# Refining an antibody against a bacterial acyl carrier protein

The starting design is an antibody Fv whose heavy and light chain loops rest against a largely helical surface of a bacterial acyl carrier protein. All structures and binding changes here are computed predictions, not experimental observations.

Target sequence: MADKLTRDTLKAHLFEVFQKHAQGKVTVTESSHITGDLGVDSLAVMEIVAELEDRYDMSFPDEELPKIRTVGDVIATLAKRLEADGRLA

Starting design: VH: EVQLQQSGVELVRAGSSVKMSCKASGYTYTSYRMNWVKQRPGQGLEWIGYNLVGADYTTYNEKFKGKTTLTVDKSSNTAYMQLRSLTSEDSAVYFCARPDSEFLIPNLLYWGQGTTLTVSS VL: DIQMTQIPSSLSASLGDRVSISCRASQDIYKAVNWYQQKPDGTIKLLIYFAKYLQSGVPSRFSGSGSGTDYSLTISNLEQEDIATYFCQQTLSTPFTFGGGTKLEIK

In silico complex, binder last:
Amino acid sequence: MADKLTRDTLKAHLFEVFQKHAQGKVTVTESSHITGDLGVDSLAVMEIVAELEDRYDMSFPDEELPKIRTVGDVIATLAKRLEADGRLA
Amino acid sequence: EVQLQQSGVELVRAGSSVKMSCKASGYTYTSYRMNWVKQRPGQGLEWIGYNLVGADYTTYNEKFKGKTTLTVDKSSNTAYMQLRSLTSEDSAVYFCARPDSEFLIPNLLYWGQGTTLTVSS
Amino acid sequence: DIQMTQIPSSLSASLGDRVSISCRASQDIYKAVNWYQQKPDGTIKLLIYFAKYLQSGVPSRFSGSGSGTDYSLTISNLEQEDIATYFCQQTLSTPFTFGGGTKLEIK
Repeated sequence: MADKLTRDTLKAHLFEVFQKHAQGKVTVTESSHITGDLGVDSLAVMEIVAELEDRYDMSFPDEELPKIRTVGDVIATLAKRLEADGRLA
Repeated sequence: EVQLQQSGVELVRAGSSVKMSCKASGYTYTSYRMNWVKQRPGQGLEWIGYNLVGADYTTYNEKFKGKTTLTVDKSSNTAYMQLRSLTSEDSAVYFCARPDSEFLIPNLLYWGQGTTLTVSS
Repeated sequence: DIQMTQIPSSLSASLGDRVSISCRASQDIYKAVNWYQQKPDGTIKLLIYFAKYLQSGVPSRFSGSGSGTDYSLTISNLEQEDIATYFCQQTLSTPFTFGGGTKLEIK
């Protein structure tokens, strides 16, 4: 039970990841639009998704990726997948 | 409703500069990138660049970096494109365009009507 | 820069025909391709995004397909209003390059 995952730990990690990729002087929030607020391009999004899939040992379904708009959407999708696997506290 | 209203026809001399505008309405201006696209007569489309409006950041196609300056005025919801050292190759219709959304893969859903620039010698 | 090679450059077809326009990218673009229609009056309209998704309000006779480097736009049951120039665009990475365009005429 040493590495308990919570929505807050996912949020902290995702904020760090997206802040690293953000263009200009912006502070990442859950409501930040990944493209329109942060300027993250599609290639960077693919890299982020791959990093998350490796880190959390999961996969984002292809049909869900086009529906993601905000940082909060990524957190929610990840949390939903981990909860379904019994891995979220 | 989303609208992009561009400034009117420009007739200018070679060697001079011009600044055209794109006034946005019907949405949260700072939440979307504003793109610019060039179309020479009878020719295809060239992507010039965008402003990341909320972050005060601009990305250019390398081809246009020395030619164009893209700016925004958040208080009037207006994007500007300035073209410098004009030549006949700058004669074109210039469009502003905004993506549909916050989709991870961007598109250009909303287009201004275009500003026609004619550069005379 | 990612090059987008669009063929044909022009196309003449009859009403009711099924036509296809192809775009080839100089590298894998992971379906990051959009298709636009430019009417003779110069107005530009998004038809297809992410290779295959039909934009709201676009007739279902338009469809997109492809993967990797090869993508296509298909128009089934061609209508008079489809007279236009069509462009593909990749948006995987900047510069967001367009194909050279396909001018469609109805004979």

Residues are numbered sequentially along each chain, without an antibody numbering scheme. In the heavy CDR-H3 loop, L104 nestles among target I34, V45, L65 and I68, while E102 and F103 meet target H33 and R69 respectively. Heavy R33, L52 and Y57 cover target T35, G36, G39 and Q23. Light Y30 and L92 lie along the target helix bearing S42, L43 and M46, and light F50 rests on target P66.

Each trial is compared with the baseline, the best design up to that point.

## Trial 1

What happens with heavy Y32Q, heavy E102Q and light S93H?

Result: The predicted effect is negative. Heavy E102 lies against target H33, while heavy Y32 and light S93 only graze target G36 and D41. The variant cannot be placed reliably on the target, so no contact explains the loss. The baseline stays.

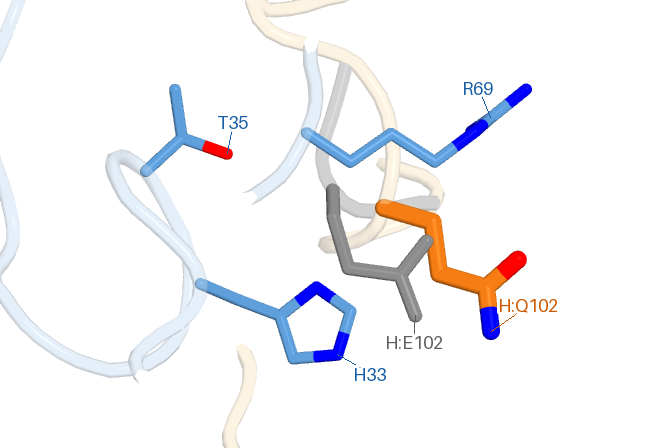
Heavy E102Q beside target H33, T35 and R69, with the old side chain gray, the new one orange and target residues blue. These views use one predicted model apiece and draw its polar contacts as dashes; the text goes by what most predictions agree on, which may be fewer bonds.

## Trial 2

How do heavy A55L, heavy L104I and light Y53F fare together?

Result: The modelled interface improves, and all three swaps enter the baseline. Heavy L55 reaches target Q23, V26, D37 and L38, which alanine only skims. Heavy I104 keeps the same hydrophobic pocket, and its backbone hydrogen bond shifts from target S42 to I68. Light F53 spreads across target D62, E63 and P66, and light K31 and K52 gain salt bridges to target D62.

Fuller packing and charge pairing plausibly outweigh a lost hydrogen bond between heavy Y57 and target Q23, though no swap can claim the credit alone.

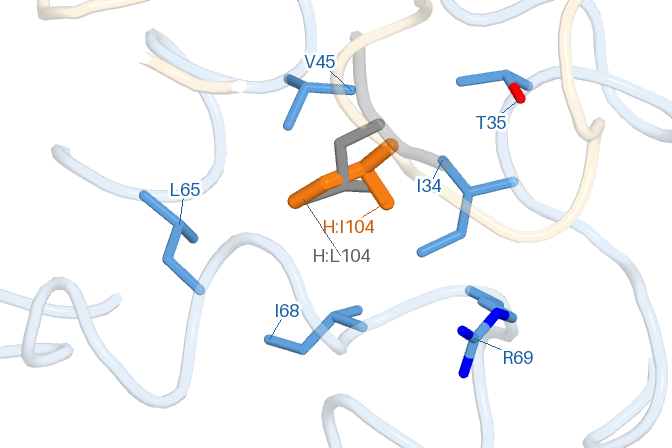
Heavy L104I among target I34, T35, V45, L65, I68 and R69.

## Trial 3

What does heavy I105R do in CDR-H3?

Result: It is predicted to be severely damaging and is discarded. Isoleucine sits against target S42 and M46, whereas arginine yields no dependable bound structure. A long, charged side chain probably suits this largely nonpolar spot poorly.

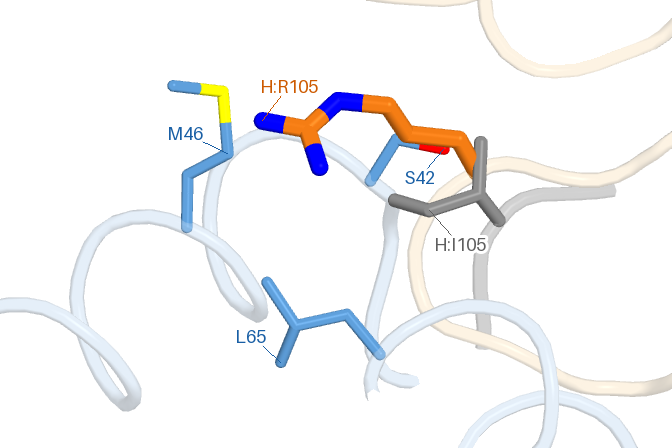
Heavy I105R near target S42, M46 and L65.

## Trial 4

What follows from heavy Y57F, light Y30R and light F53T?

Result: The set is predicted to be tolerated, with no clear gain, so the baseline stands. Heavy F57 loses a faint touch on target Q23. Light T53 gives up the ring's contacts with target D62 and E63 and only brushes P66, but light R30 lies more firmly on target M46 than tyrosine does. Gains and losses may cancel.

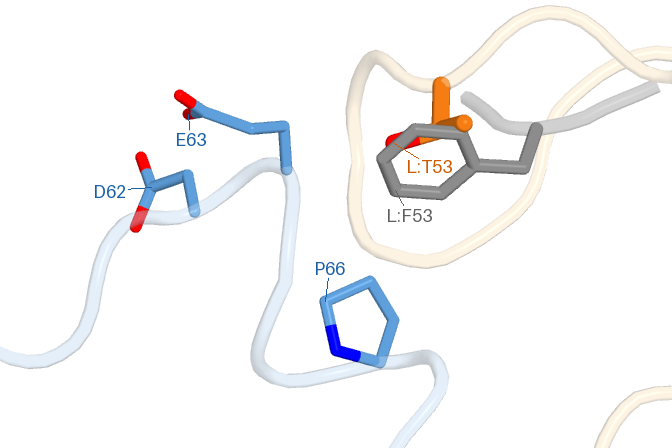
Light F53T beside target D62, E63 and P66.

## Trial 5

What comes of shortening a CDR-H3 side chain with heavy E102D?

Result: This swap is predicted to strengthen binding and is carried forward. Glutamate leans on target H33 and R69, with a backbone hydrogen bond to the latter. Aspartate instead hydrogen-bonds to target H33 and the backbone of G36. The charge is unchanged, so the shorter reach seems to position the carboxylate better.

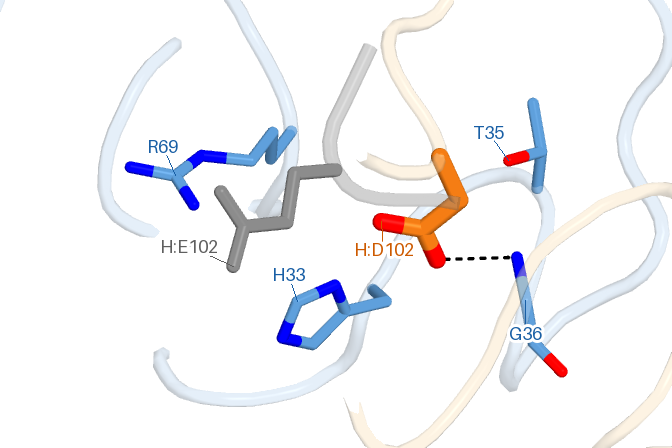
Heavy E102D with target H33, T35, G36 and R69.

## Trial 6

How does the design respond to heavy L55M, heavy I105H and light K31H?

Result: It underperforms in silico by a wide margin and is dropped. Heavy M55 still meets target G36 and D37, and heavy H105 still meets target M46. Light H31, however, loses lysine's salt bridge to target D62. That loss may matter, as may a polar ring at heavy 105, but the effects cannot be separated.

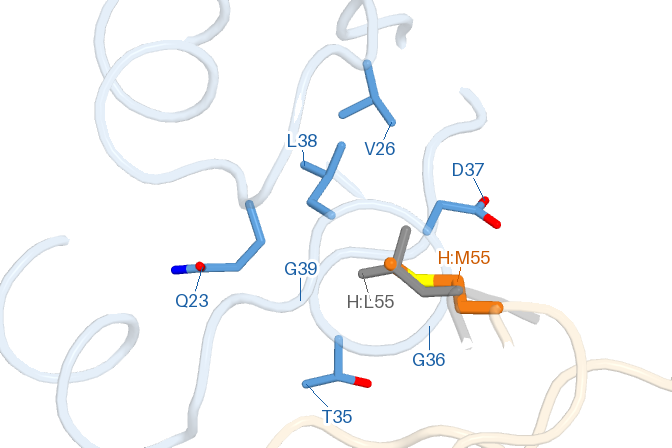
Heavy L55M near target Q23, V26 and T35 through G39.

## Trial 7

What is the effect of heavy P106L in CDR-H3?

Result: The modelled interface deteriorates sharply, so proline stays in the baseline. Either residue only skims target S42, and the local contacts explain little. Nearby, heavy I104 loses its backbone hydrogen bond to target I68, and heavy F103 shifts from target K67 to P66. With these neighbours, replacing proline may unsettle the loop.

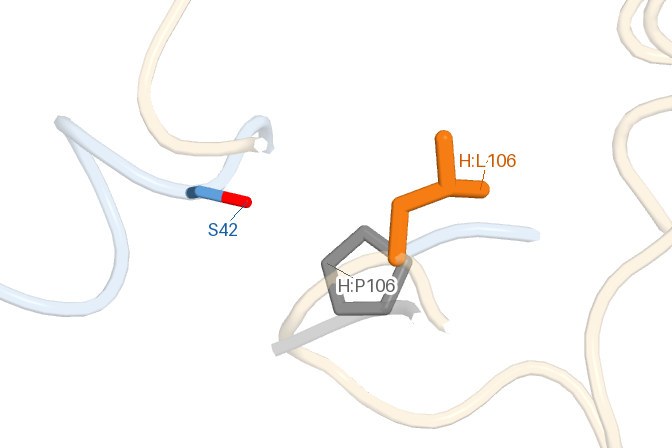
Heavy P106L beside target S42.

## Trial 8

What do heavy L55V, S101E and D102N do together?

Result: They are predicted to weaken binding greatly, and none is kept. The smaller heavy V55 withdraws from target G36 and D37, and heavy E101 makes only a glancing contact with target H33. Heavy N102 hydrogen-bonds to target R69 in place of H33 and G36, while heavy I104 loses a backbone bond to target S42. Lost packing and rearranged hydrogen bonds could both contribute.

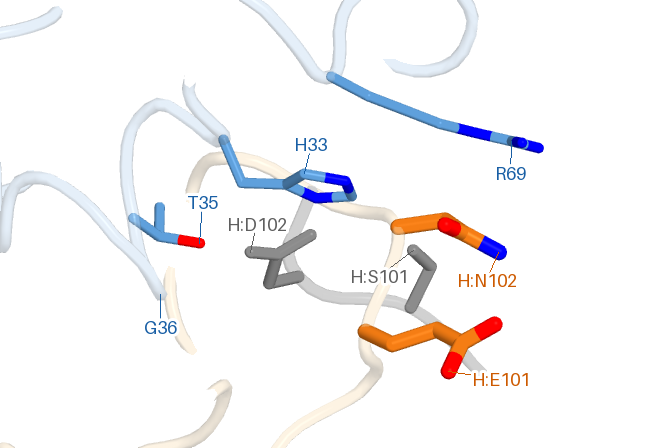
Heavy D102N and S101E with target H33, T35, G36 and R69.

## Trial 9

How do light Y30K and A32V, both in CDR-L1, perform?

Result: The pair is predicted to be advantageous and joins the baseline. Light K30 keeps tyrosine's contact with target M46, presumably through its hydrocarbon stem, and light V32 just reaches that methionine, which alanine does not steadily do. Heavy I105 moves from target M46 toward L65. A snugger fit around the methionine may help, though the contact changes are modest.

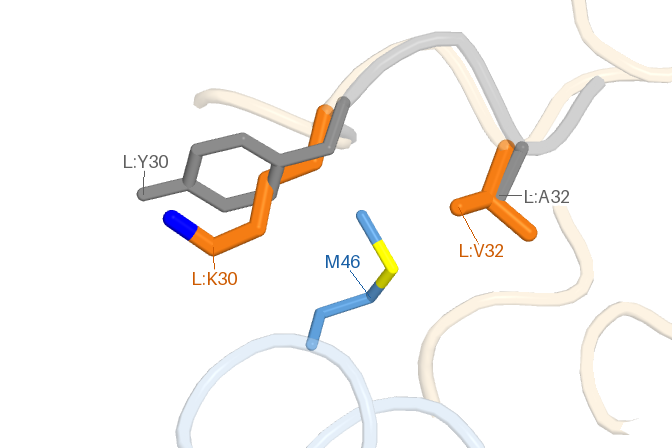
Light Y30K and A32V around target M46.

## Trial 10

What happens with heavy F103Y, heavy L109A and light K30Y?

Result: The predicted effect is negative, leaving the baseline unchanged. Heavy Y103 adds target P66 to its contacts with K67 and R69, and heavy 109 stays clear of the target. Light Y30 holds target M46 more loosely than lysine does, and heavy D102 loses its bond to the target G36 backbone. These losses may outweigh the extra ring contact.

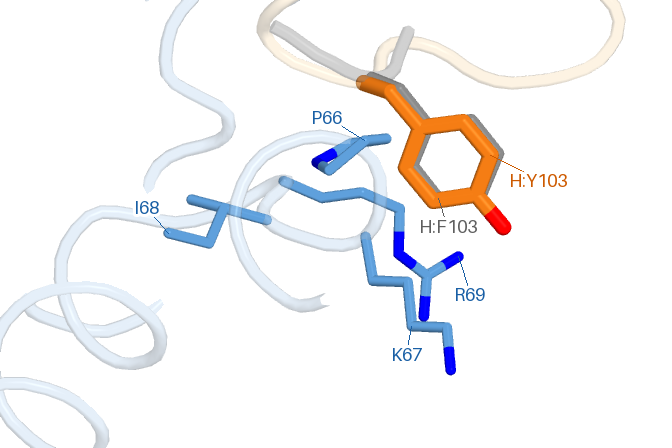
Heavy F103Y against target P66, K67, I68 and R69.

## Trial 11

How does CDR-H3 respond to heavy S101P, I105L and P106L?

Result: The combination outperforms the baseline in silico and replaces it. Heavy P101 makes a backbone hydrogen bond to target H33, where serine only grazes R69. Heavy L105 leaves isoleucine's place by target L65 and P66 for S42, V45 and M46, and its backbone bonds to S42. Heavy L106 reaches target T35. Heavy D102 lets go of target H33, but heavy R33 gains hydrogen bonds to the backbone of target T35 and G39.

Heavy P106L alone is predicted to be very damaging in trial 7, so context evidently matters. The new proline may support a loop shape that suits both leucines.

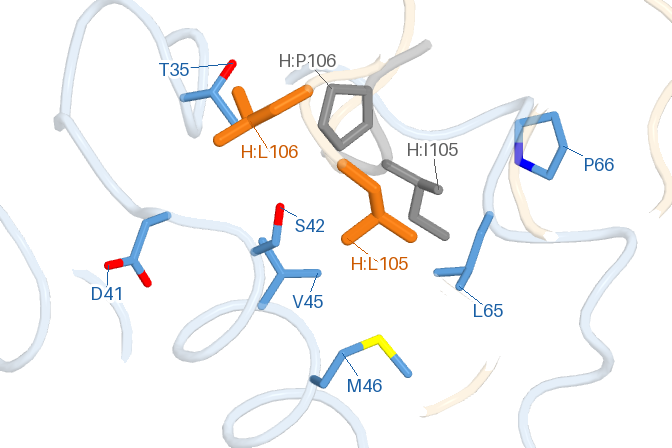
Heavy I105L and P106L with target T35, D41, S42, V45, M46, L65 and P66.

## Trial 12

What does heavy R33T do in CDR-H1?

Result: It is predicted to weaken binding and is not kept. Arginine hydrogen-bonds to the backbone of target T35 and G39, whereas threonine makes no lasting contact. It is probably too short to bridge the gap.

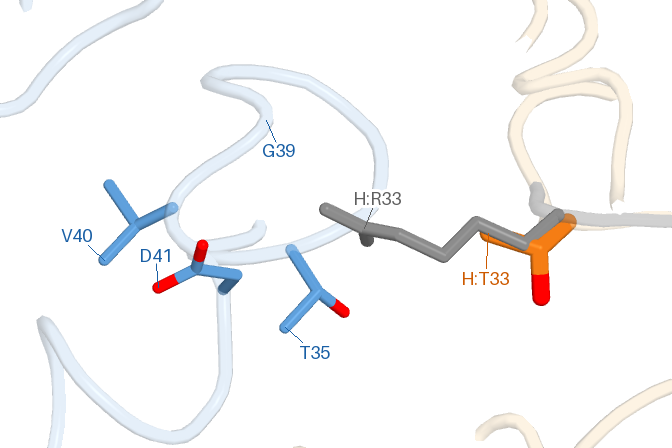
Heavy R33T near target T35, G39, V40 and D41.

## Trial 13

What follows from heavy S31T, heavy Y57N and light F53L?

Result: The modelled interface deteriorates, and the baseline holds. Heavy T31 extends from target G36 to D37, and heavy N57 gains a hydrogen bond to target Q23. Light L53 keeps only target P66, however, and light K52 loses its salt bridge to target E63. The acidic patch may be where the cost arises, but the tolerated set containing light F53T argues against blaming the ring's removal alone.

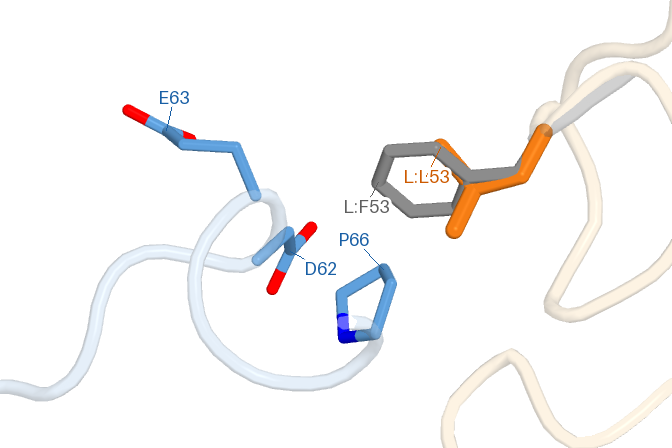
Light F53L beside target D62, E63 and P66.

## Trial 14

How does heavy R33S fare?

Result: It underperforms in silico and is set aside. Like threonine, serine loses the bonds to target T35 and G39. Heavy L105 also loses its backbone bond to target S42, suggesting that arginine helps seat the neighbouring loop.

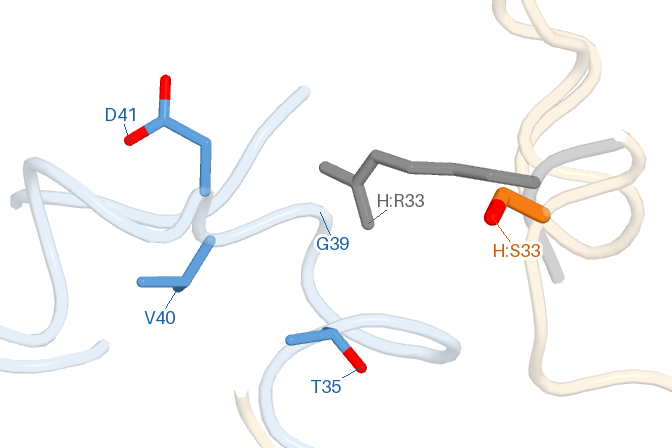
Heavy R33S near target T35, G39, V40 and D41.

## Trial 15

What comes of pairing heavy Y29S with heavy R33I?

Result: The pair is predicted to be damaging, so neither is adopted. Heavy S29 forfeits tyrosine's hydrogen bonds to target H33 and D37. Heavy I33 touches target T35, but its nonpolar side chain cannot replace arginine's hydrogen bonds. A new bond from heavy S31 to target D37 apparently does not compensate.

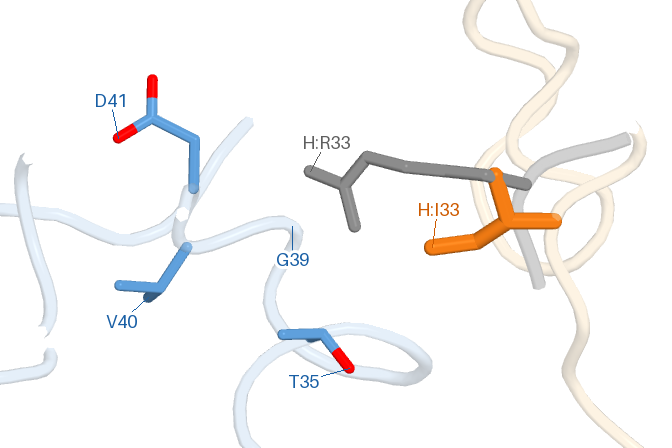
Heavy R33I near target T35, G39, V40 and D41.

## Trial 16

What if heavy R33I comes with light K30L and K52Y?

Result: The predicted effect is negative, and the baseline remains. Heavy I33 again trades hydrogen bonds for contact with target T35, while light L30 preserves the contact with target M46. Light Y52 only brushes target D62, losing lysine's salt bridges to D62 and E63. Either polar loss could be responsible.

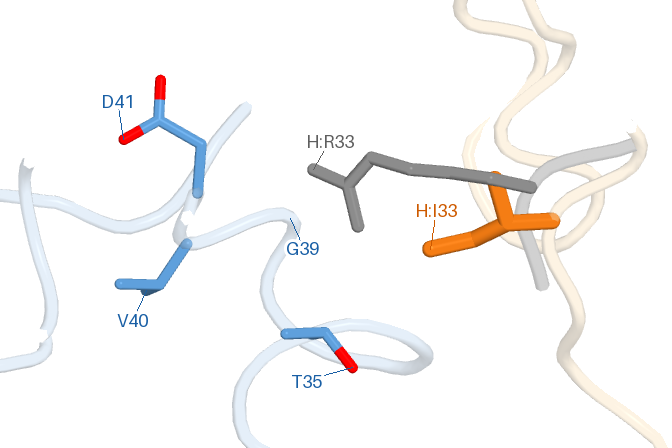
Heavy R33I with target T35, G39, V40 and D41.

## Trial 17

How do light F53W and L92V perform?

Result: They are predicted to weaken binding substantially and are discarded. Light W53 keeps target E63 and P66 but loses D62, and light K52 loses its bridge to target E63. Light V92 retains the backbone bond to target L43 but no longer reaches S42. Tryptophan may be too bulky, valine too short, or both.

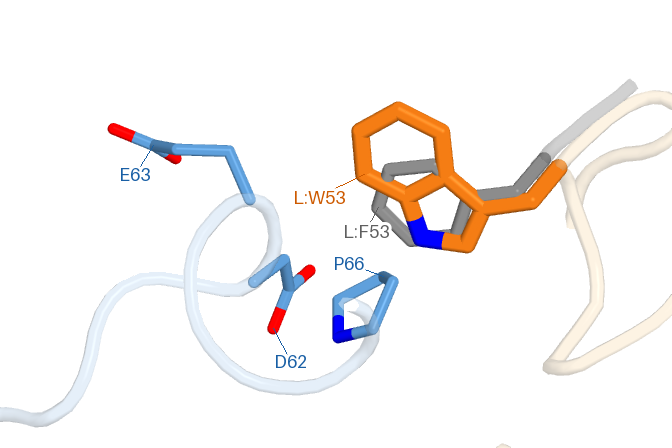
Light F53W beside target D62, E63 and P66.

## Trial 18

What happens with heavy Y29R, heavy F103L and light L92I?

Result: The design underperforms badly in silico and is not adopted. Heavy R29 replaces tyrosine's hydrogen bonds with a salt bridge to target D37, and light I92 adds contact with target M46. Heavy L103 keeps target P66 but loses L65, and heavy L105 comes away from target S42, V45 and M46. Weaker central packing probably outweighs the gains.

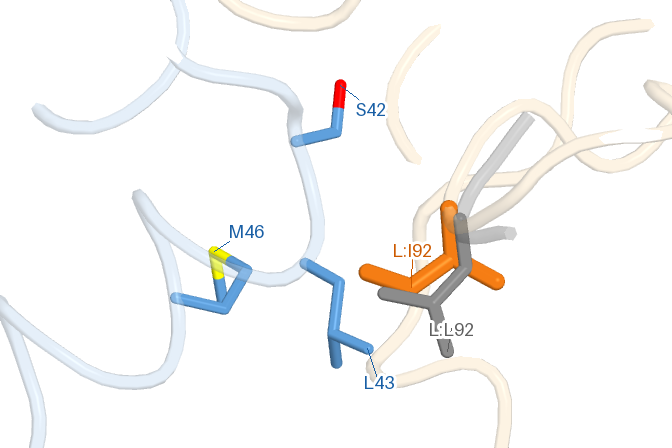
Light L92I against target S42, L43 and M46.

## The best design

The design from trial 11 is the best overall, with a confidently modelled interface and far better predicted binding than the start. It carries heavy A55L, S101P, E102D, L104I, I105L and P106L, and light Y30K, A32V and Y53F.

Final design: VH: EVQLQQSGVELVRAGSSVKMSCKASGYTYTSYRMNWVKQRPGQGLEWIGYNLVGLDYTTYNEKFKGKTTLTVDKSSNTAYMQLRSLTSEDSAVYFCARPDPDFILLNLLYWGQGTTLTVSS VL: DIQMTQIPSSLSASLGDRVSISCRASQDIKKVVNWYQQKPDGTIKLLIYFAKFLQSGVPSRFSGSGSGTDYSLTISNLEQEDIATYFCQQTLSTPFTFGGGTKLEIK

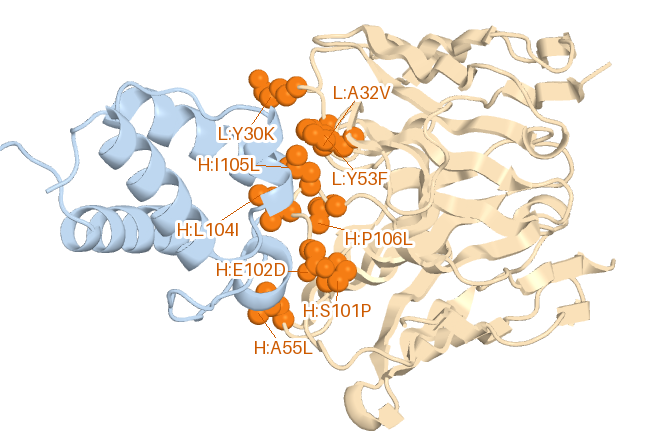
The final complex, with the target pale blue, the binder pale orange and side chains that differ from the start as orange spheres.

## What this target wants

The predictions favor a hydrophobic centre: heavy I104 among target I34, V45 and I68, heavy L105 on target V45 and M46, and heavy F103 on target L65 and P66. Light K30 and V32 flank target M46, while light L92 lies along target S42 and L43.

Around this centre they favor polar side chains of the right reach. Heavy R33 bonds to the backbone of target T35 and G39, heavy Y29 bonds to target H33 and D37, and the short, acidic heavy D102 ends up paired with target R69. Light K31 and K52 answer the acidic patch at target D62 and E63, beside light F53.

Single swaps argue against arginine at heavy 105, small residues at heavy 33, and heavy P106L without accompanying loop changes. Grouped swaps suggest, less firmly, keeping the lysines at light 31 and 52, the aromatic rings at heavy 29 and 103, and leucine at light 92.